The target is RNA pyrophosphohydrolase from Modestobacter.

Target sequence: MTTIERVDRPRPVPTPQPPTGVATTVAPAVFVAVRGWGGRLLLVQRCDSGVWEMPGRRVSIGETAVEAAVRGTAERAGMPVLVTGVVGLFTDPRVLLRDADGVVCQQFAVLFRARSLGGVPRGDGRVTSRAAWVPLADLPGLVVEPYERRWIVEALAQEEAPHLG

Starting nanobody, numbered sequentially along the chain: EVQLVESGGGLVQAGGSLRLSCVASGITVETNLIAWYRQPPGNERDWVATIYRDRLYYADSVKGRFTVSRDNAKNTLYLQMNSLEPEDTATYYCWDEENDIWGQGTLVTVSS

Predicted complex (target, then binder):
């Protein structure tokens, strides 16, 4: 007798939404804008939401922001990179995030500019399902993390001064 | 005008060697980030190797077999390919990252 009657019912697929509530901490994170051939932008697709975003990660104890950016891009997208500058600080306290433990965090992000040192984009199969060089013309057709759409605009701008937000 | 010209491709037996050249003009190979890519027949371009100043990076599939070197006086990069395998068959391109310029490519065919 098979005991598979307790299969979970299909749950509604949630749409990507910002968390609600009150932040209890600030989550320092770094993201990397990597430009490739034909002006393509390196993006990763999240396993949990299917949303596309620039490679990024929280900064771990014991590493610098640049080290986190390089390690995060290698892990999430399979891409070794050389950080060349800062696109901006994106620290709007109204942008709330939910971490893996369900904790609501206030965003604190540094977006770096980086050059690709090679590699073949690939997801890590754990946090990211895919990584790809995305042509800029294809960006409007992707479901991109909403707060990163503005960051992408800043990364594509030819301004020398970083965004201070 | 930035231009890259690859040469040195050809037919070679498995286990053999070839050396490809990438002659640059309008840029300086000493300072620019330049990469070798290859496009196997019917497939997308695959990254092979990158040189940036004194830093060298190789795809796992070619480590230990391929070597990039540079002759700054001739403004030329080289790709030395040893222990060639049939899966190395592809058109090989060099790419200048700063200007987003490709060469015309040079075909390498590795026969069994």
């Amino acid at each position: 007798m098979t005991t598979i009657e307790r299969v979970d019912r299909p749950r509604p697929v949630p749409t990507p939404q910002p968390p609600t509530g009150v932040a209890t901490t600030v989550a320092p994170a770094v993201f990397v804008a990597v430009r490739g051939w034909g002006g393509r932008l390196l993006l990763v697709q999240r396993c949990d939401s299917g949303v596309w975003e620039m490679p990024g990660r929280r900064v771990s104890i014991g590493e610098t922001a640049v080290e986190a950016a390089v390690r995060g891009t290698a892990e999430r997208a399979g891409m070794p990179v050389l950080v060349t500058g800062v696109v901006g600080l994106f620290t709007d306290p109204r942008v709330l995030l939910r971490d893996a433990d369900g904790v609501v965090c206030q965003q604190f992000a540094v977006l770096f500019r980086a050059r690709s040192l090679g590699g073949v984009p690939r997801g890590d199969g754990r946090v990211t399902s895919r990584a790809a060089w995305v042509p800029l013309a294809d960006l409007p057709g992707l479901v991109v993390e909403p707060y990163e759409r503005r960051w992408i605009v800043e990364a594509l701008a030819q301004e020398e001064a970083p965004h201070l937000g | 005008e930035v231009q890259l010209v690859e040469s040195g491709g050809g037919l070679v037996q498995a286990g053999g060697s070839l050396r490809l050249s990438c002659v640059a003009s309008g840029i300086t190979v000493e300072t620019n980030l330049i990469a070798w890519y290859r496009q196997p027949p019917g497939n997308e371009r695959d990254w092979v190797a990158t040189i940036y100043r004194d830093r060298l990076y190789y795809a796992d599939s070619v480590k230990g077999r391929f070597t990039v070197s540079r002759d700054n006086a001739k403004n030329t990069l080289y790709l030395q390919m040893n222990s060639l395998e049939p899966e190395d068959t592809a058109t090989y391109y060099c790419w200048d990252e700063e200007n987003d310029i490709w060469g015309q490519g040079t075909l390498v065919t590795v026969s069994s």

All structures and binding effects here are computed predictions, not laboratory findings.

Changing the binder with L33Y in CDR1, T50I and R55I in CDR2, and W95Y in CDR3 would impair predicted recognition of the target. True? True, it is predicted to suffer. Neither this variant nor the starting design settles into a reliable pose, so no contacts explain the difference. The starting design stays the best design so far.

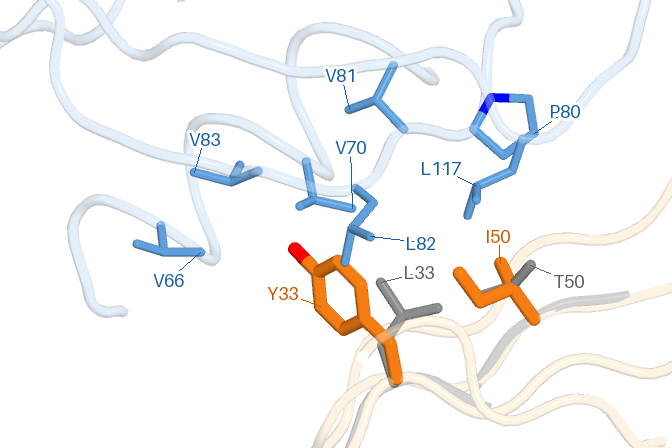
L33Y and T50I near target P80, L82 and L117, with the old binder laid onto the new pose; old side chains are gray, new ones orange and target residues blue. The close-ups each come from a single predicted structure, whose polar contacts are dashed; only those that persist from model to model count as bonds in the text.

Does E97D, in CDR3, make the binder stick better in the model? No, predicted binding is worse. The change keeps the negative charge on a shorter side chain, but the pose remains uncertain and offers no explanation. The variant is dropped.

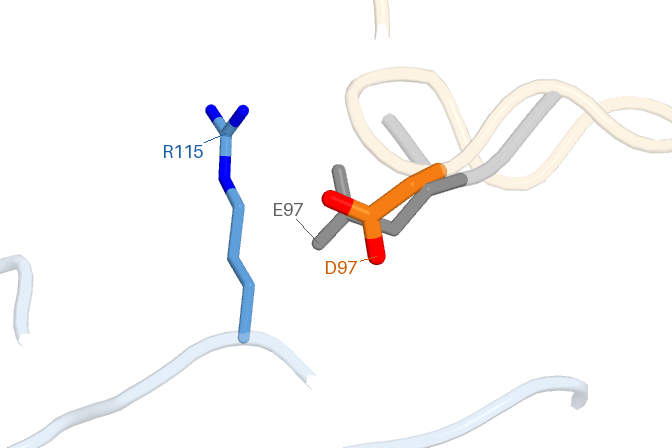
E97D with target R115.

What do T28S, V29P and L33I in CDR1, with E98D in CDR3, do to the predicted strength of the complex? They strengthen it, and a defined pose emerges. The binder's I33 lies against target R115 and L117, while D98 forms a salt bridge with R115. Arginine suits both, offering a hydrocarbon stem and a positive tip. S28 and P29 make no lasting contact, though they might shape the loop. No change can be credited alone, and all four carry forward.

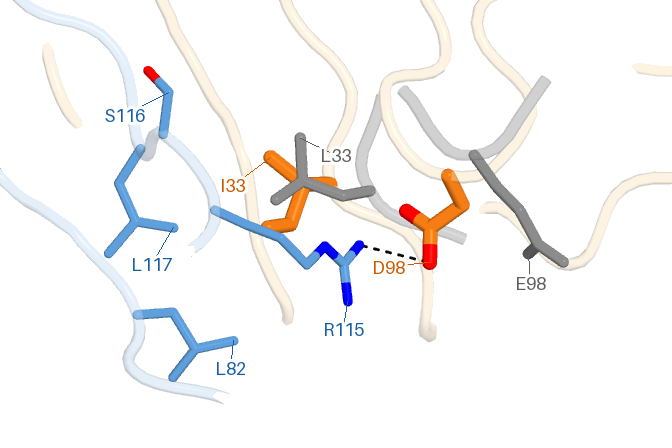
L33I and E98D with target R115 and L117.

Could T50D in CDR2 and W95M in CDR3 give a tighter modelled hold? No, a far looser one, with no dependable pose. The binder's T50 rests on target L117 and hydrogen-bonds to its backbone, while W95 packs against target G36 and W37. Aspartate puts a charge beside a greasy leucine, and methionine lacks tryptophan's broad ring. Either could be costly, and neither is kept.

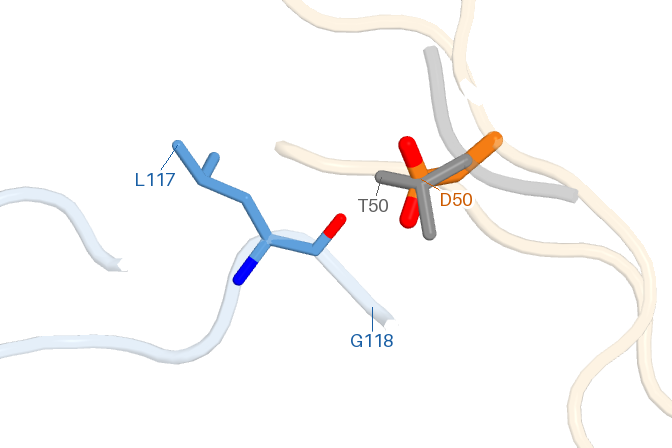
T50D modelled on the earlier pose, with target L117 and G118.

The CDR3 changes E97Y and D100S would impair predicted recognition. True? True, and severely, with the pose becoming uncertain. In the best design so far, E97 touches target S116 and hydrogen-bonds to its backbone. D100 lies against target W37 and bonds to the backbone of G38. Removing both carboxylates may undo these polar anchors, so the variant is set aside.

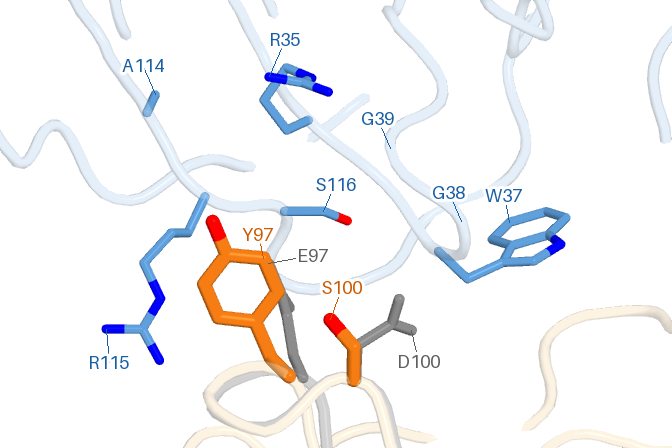
E97Y and D100S placed on the earlier pose, with target W37, G38, R115 and S116.

Do I33T in CDR1, Y52V and Y57P in CDR2, and D98S in CDR3 improve predicted binding? No, they make it much worse, leaving no clear pose. The binder's I33, Y52 and Y57 all cover target L117, with Y52 also reaching L82 and Y57 reaching P80. Smaller or more polar replacements probably strip this hydrophobic cover, and serine cannot replace D98's salt bridge to target R115. None is retained.

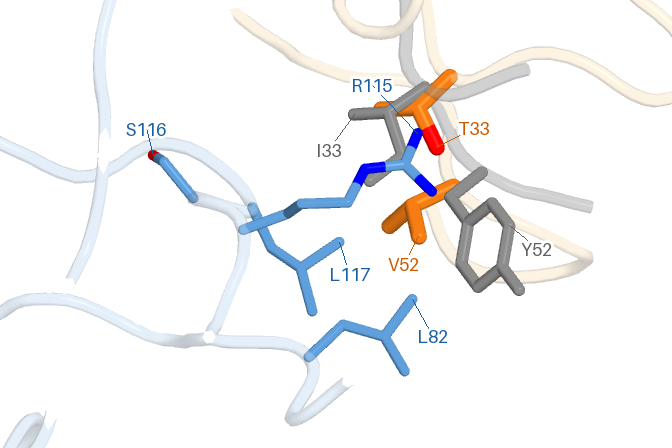
I33T and Y52V on the earlier pose, with target L82, R115 and L117.

What does E97D do to the computed strength of the complex now that the binder carries S28, P29, I33 and D98? It strengthens it. Where E97 bonds to the backbone of target S116, the shorter D97 instead packs against target R115 and forms a salt bridge with it. That charge pairing plausibly explains the gain. The same change hurts the starting design, so its value depends on the surrounding sequence. D97 joins the best design so far.

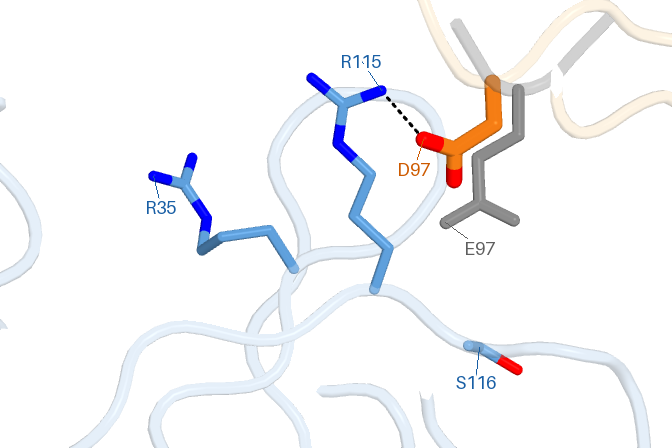
E97D with target R35, R115 and S116.

Could I33E in CDR1, Y52K and Y57H in CDR2, and D97P in CDR3 tighten the predicted hold? No, it loosens greatly and no stable placement is found. Charged or polar groups replace the binder side chains covering target L82, P80 and L117, and proline removes the charge facing target R115. Both kinds of mismatch probably contribute, and the variant is discarded.

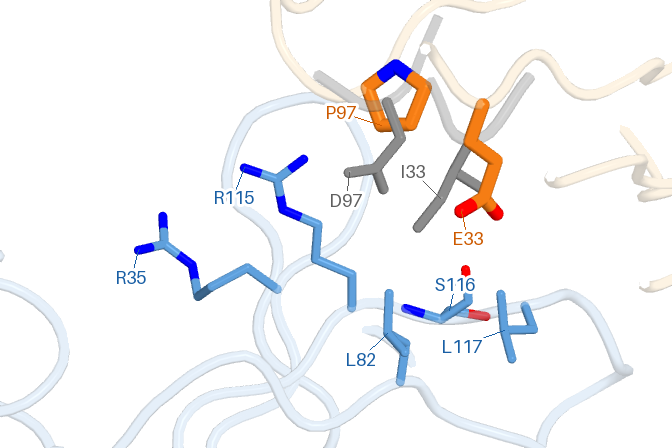
I33E and D97P on the earlier pose, with target L82, R115 and L117.

Combining I33L in CDR1, L56P and Y57F in CDR2, and D97R in CDR3 would impair modelled recognition. True? True, by a wide margin, and the pose is unresolved. D97R is a natural suspect, since it sets a positive charge against target R115 in place of a salt bridge. However, I33L and Y57F alter side chains touching target L117, and proline could distort CDR2 even though L56 has no steady partner. All four are left behind.

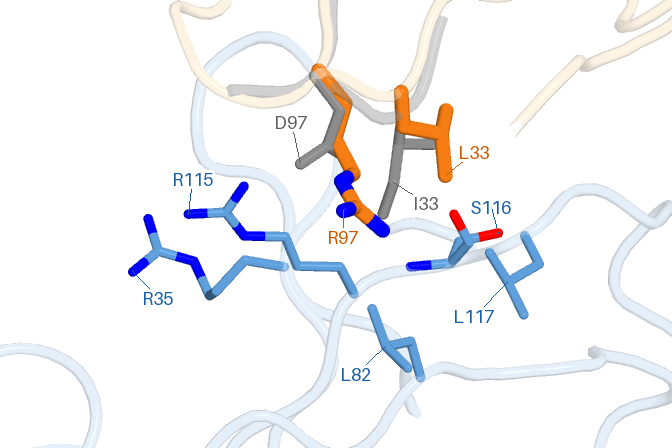
D97R and I33L on the earlier pose, with target R35, R115 and L117.

Does the binder stick better in the model with I33L in CDR1, Y52H in CDR2, and D97G and D100N in CDR3? No, predicted binding is far worse, without a trustworthy pose. Glycine gives up the salt bridge to target R115, histidine offers a more polar ring to target L82 and L117, and asparagine neutralizes the group bonded to target G38. These effects cannot be separated from the reshaping at position 33. The best design so far stands.

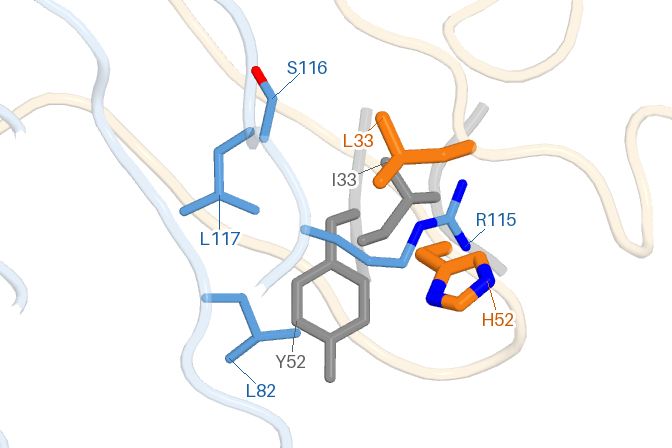
I33L and Y52H with target L82, R115 and L117.

What do I33V in CDR1, T50D and Y57R in CDR2, and D100S in CDR3 do to the predicted strength of the complex? They weaken it sharply, and its arrangement becomes unclear. Two charges replace binder residues resting on target L117, while valine offers that leucine less surface. Serine may also fall short of target W37 and G38, which D100 reaches. Nothing carries forward.

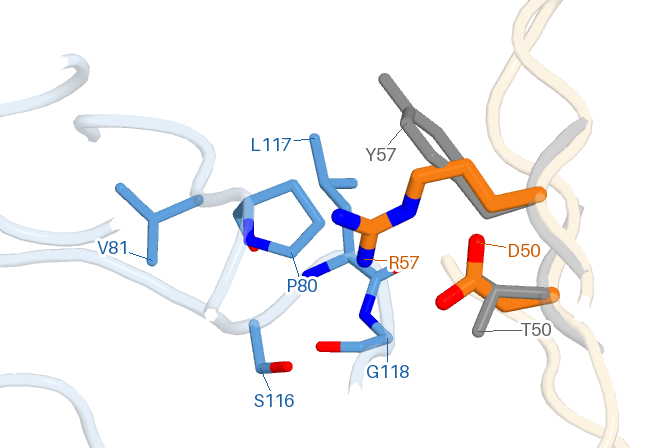
Y57R and T50D on the earlier pose, with target P80, L117 and G118.

Could Y52F and Y57N, both in CDR2, give a tighter predicted hold? Yes, a much tighter one. F52 keeps the packing against target L82 and L117 while shedding a hydroxyl, which may suit these nonpolar neighbours. N57 trades tyrosine's packing on target P80 and L117 for a hydrogen bond to the L117 backbone. The pair thus engages both the side chain and the main chain of that leucine. Their separate shares are unknown, and both enter the best design so far.

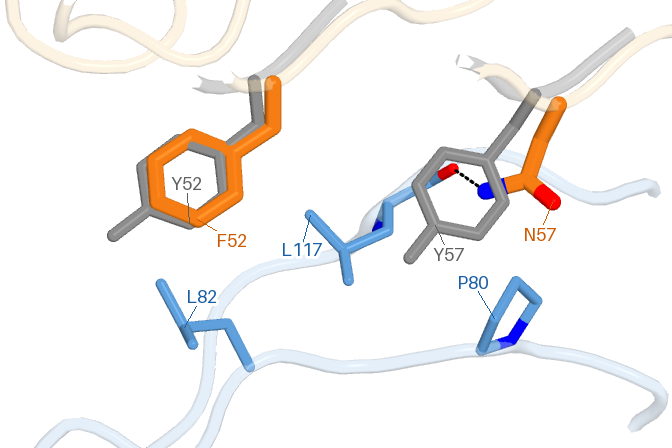
Y52F and Y57N with target P80, L82 and L117.

D97Y alone, in CDR3, would impair predicted recognition. True? True, it is heavily impaired, and the binder has no settled pose. Tyrosine is bulky and uncharged, so it cannot reproduce D97's salt bridge with target R115. Because this change is isolated, it points directly to position 97, where a compact acid appears to fit best. D97 stays.

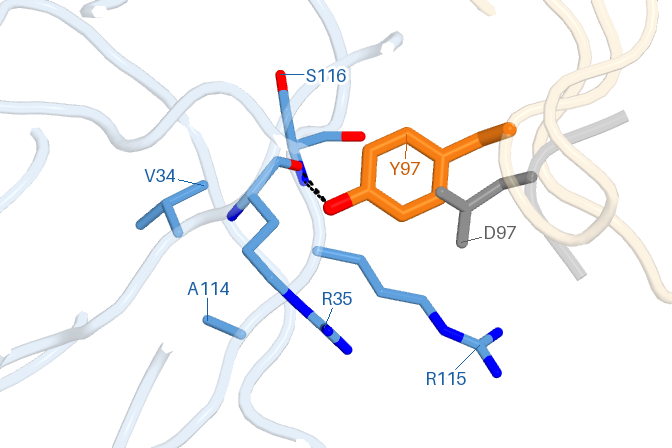
D97Y with target R35, R115 and S116.

Does T50Y, in CDR2, improve modelled binding? No, it makes it far worse, with no reliable placement. The binder's T50 now simply packs against target L117. A large ring probably cannot fit where the small threonine sits, so extra hydrophobic surface is no help in itself. T50 is kept.

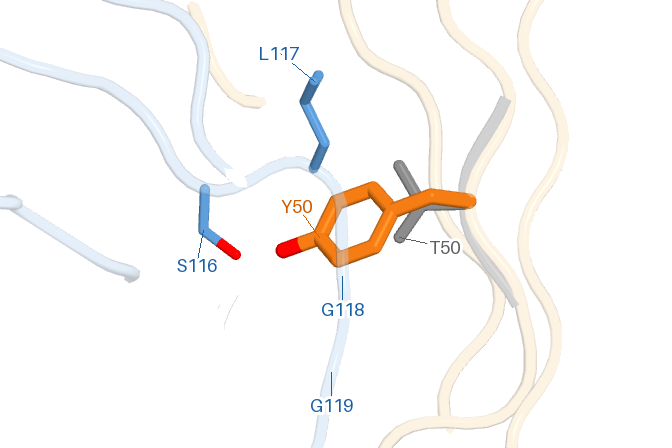
T50Y on the earlier pose, with target L117, G118 and G119.

What do I33L in CDR1, R55E and N57Y in CDR2, and D97E in CDR3 do to the predicted strength of the complex? They weaken it greatly, although a pose survives. L33 still touches target L117 but loses I33's contact with target R115. Y57 packs on L117 in place of N57's backbone hydrogen bond, and E55 loses R55's glancing touch there. E97 keeps the salt bridge to R115, and the binder's T50 even gains a bond to the L117 backbone. The losses at 33 and 57 are plausible causes, but neither is isolated. The variant is rejected.

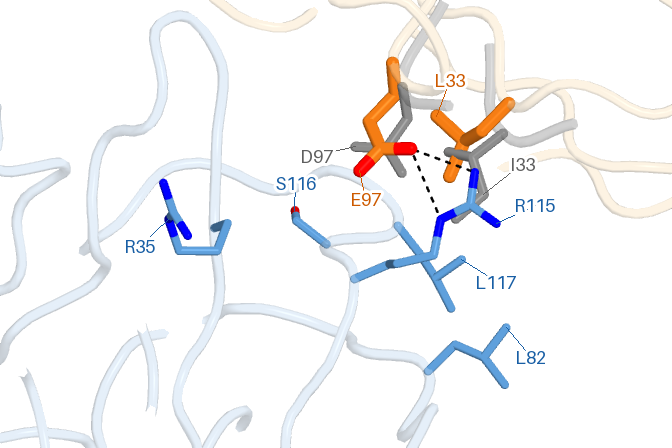
I33L and D97E with target L82, R115 and L117.

The best design overall carries T28S, V29P, L33I, Y52F, Y57N, E97D and E98D. It is predicted to bind far better than the start, though its modelled interface is only moderately certain.

Final sequence: EVQLVESGGGLVQAGGSLRLSCVASGISPETNIIAWYRQPPGNERDWVATIFRDRLNYADSVKGRFTVSRDNAKNTLYLQMNSLEPEDTATYYCWDDDNDIWGQGTLVTVSS

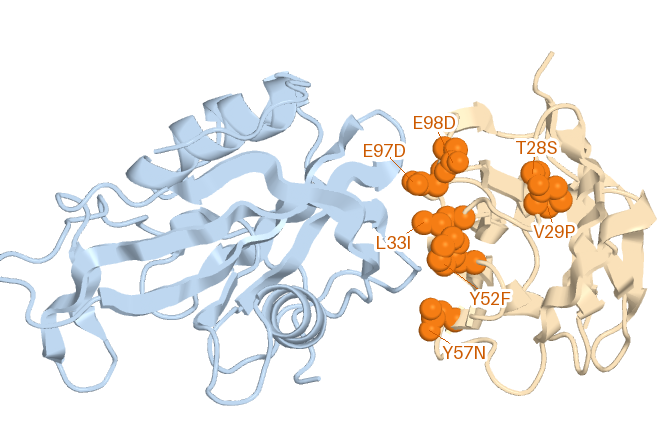
The final complex, with the target pale blue, the binder pale orange and side chains that differ from the start as orange spheres.

The predictions favor a binder that surrounds target L117 with well-fitted side chains: a branched I33 that also reaches target R115, a small T50, and a nonpolar F52 ring that also covers target L82. N57 adds an amide that bonds to the L117 backbone. Target R115 calls for a short acid at binder position 97.

Target W37 is met by the binder's aromatic W95 and framework Y37 and W102, and by D100, which also bonds to the backbone of target G38. Framework W47 lies on target G118 and G119. These framework positions are never varied, so only their modelled contacts support them.

The predictions disfavor bulk at binder position 50 and tyrosine at 97. With less certainty, since the changes come in groups, they also argue against charges around target L117, other neutral or positive residues at 97, and replacing I33, W95 or D100.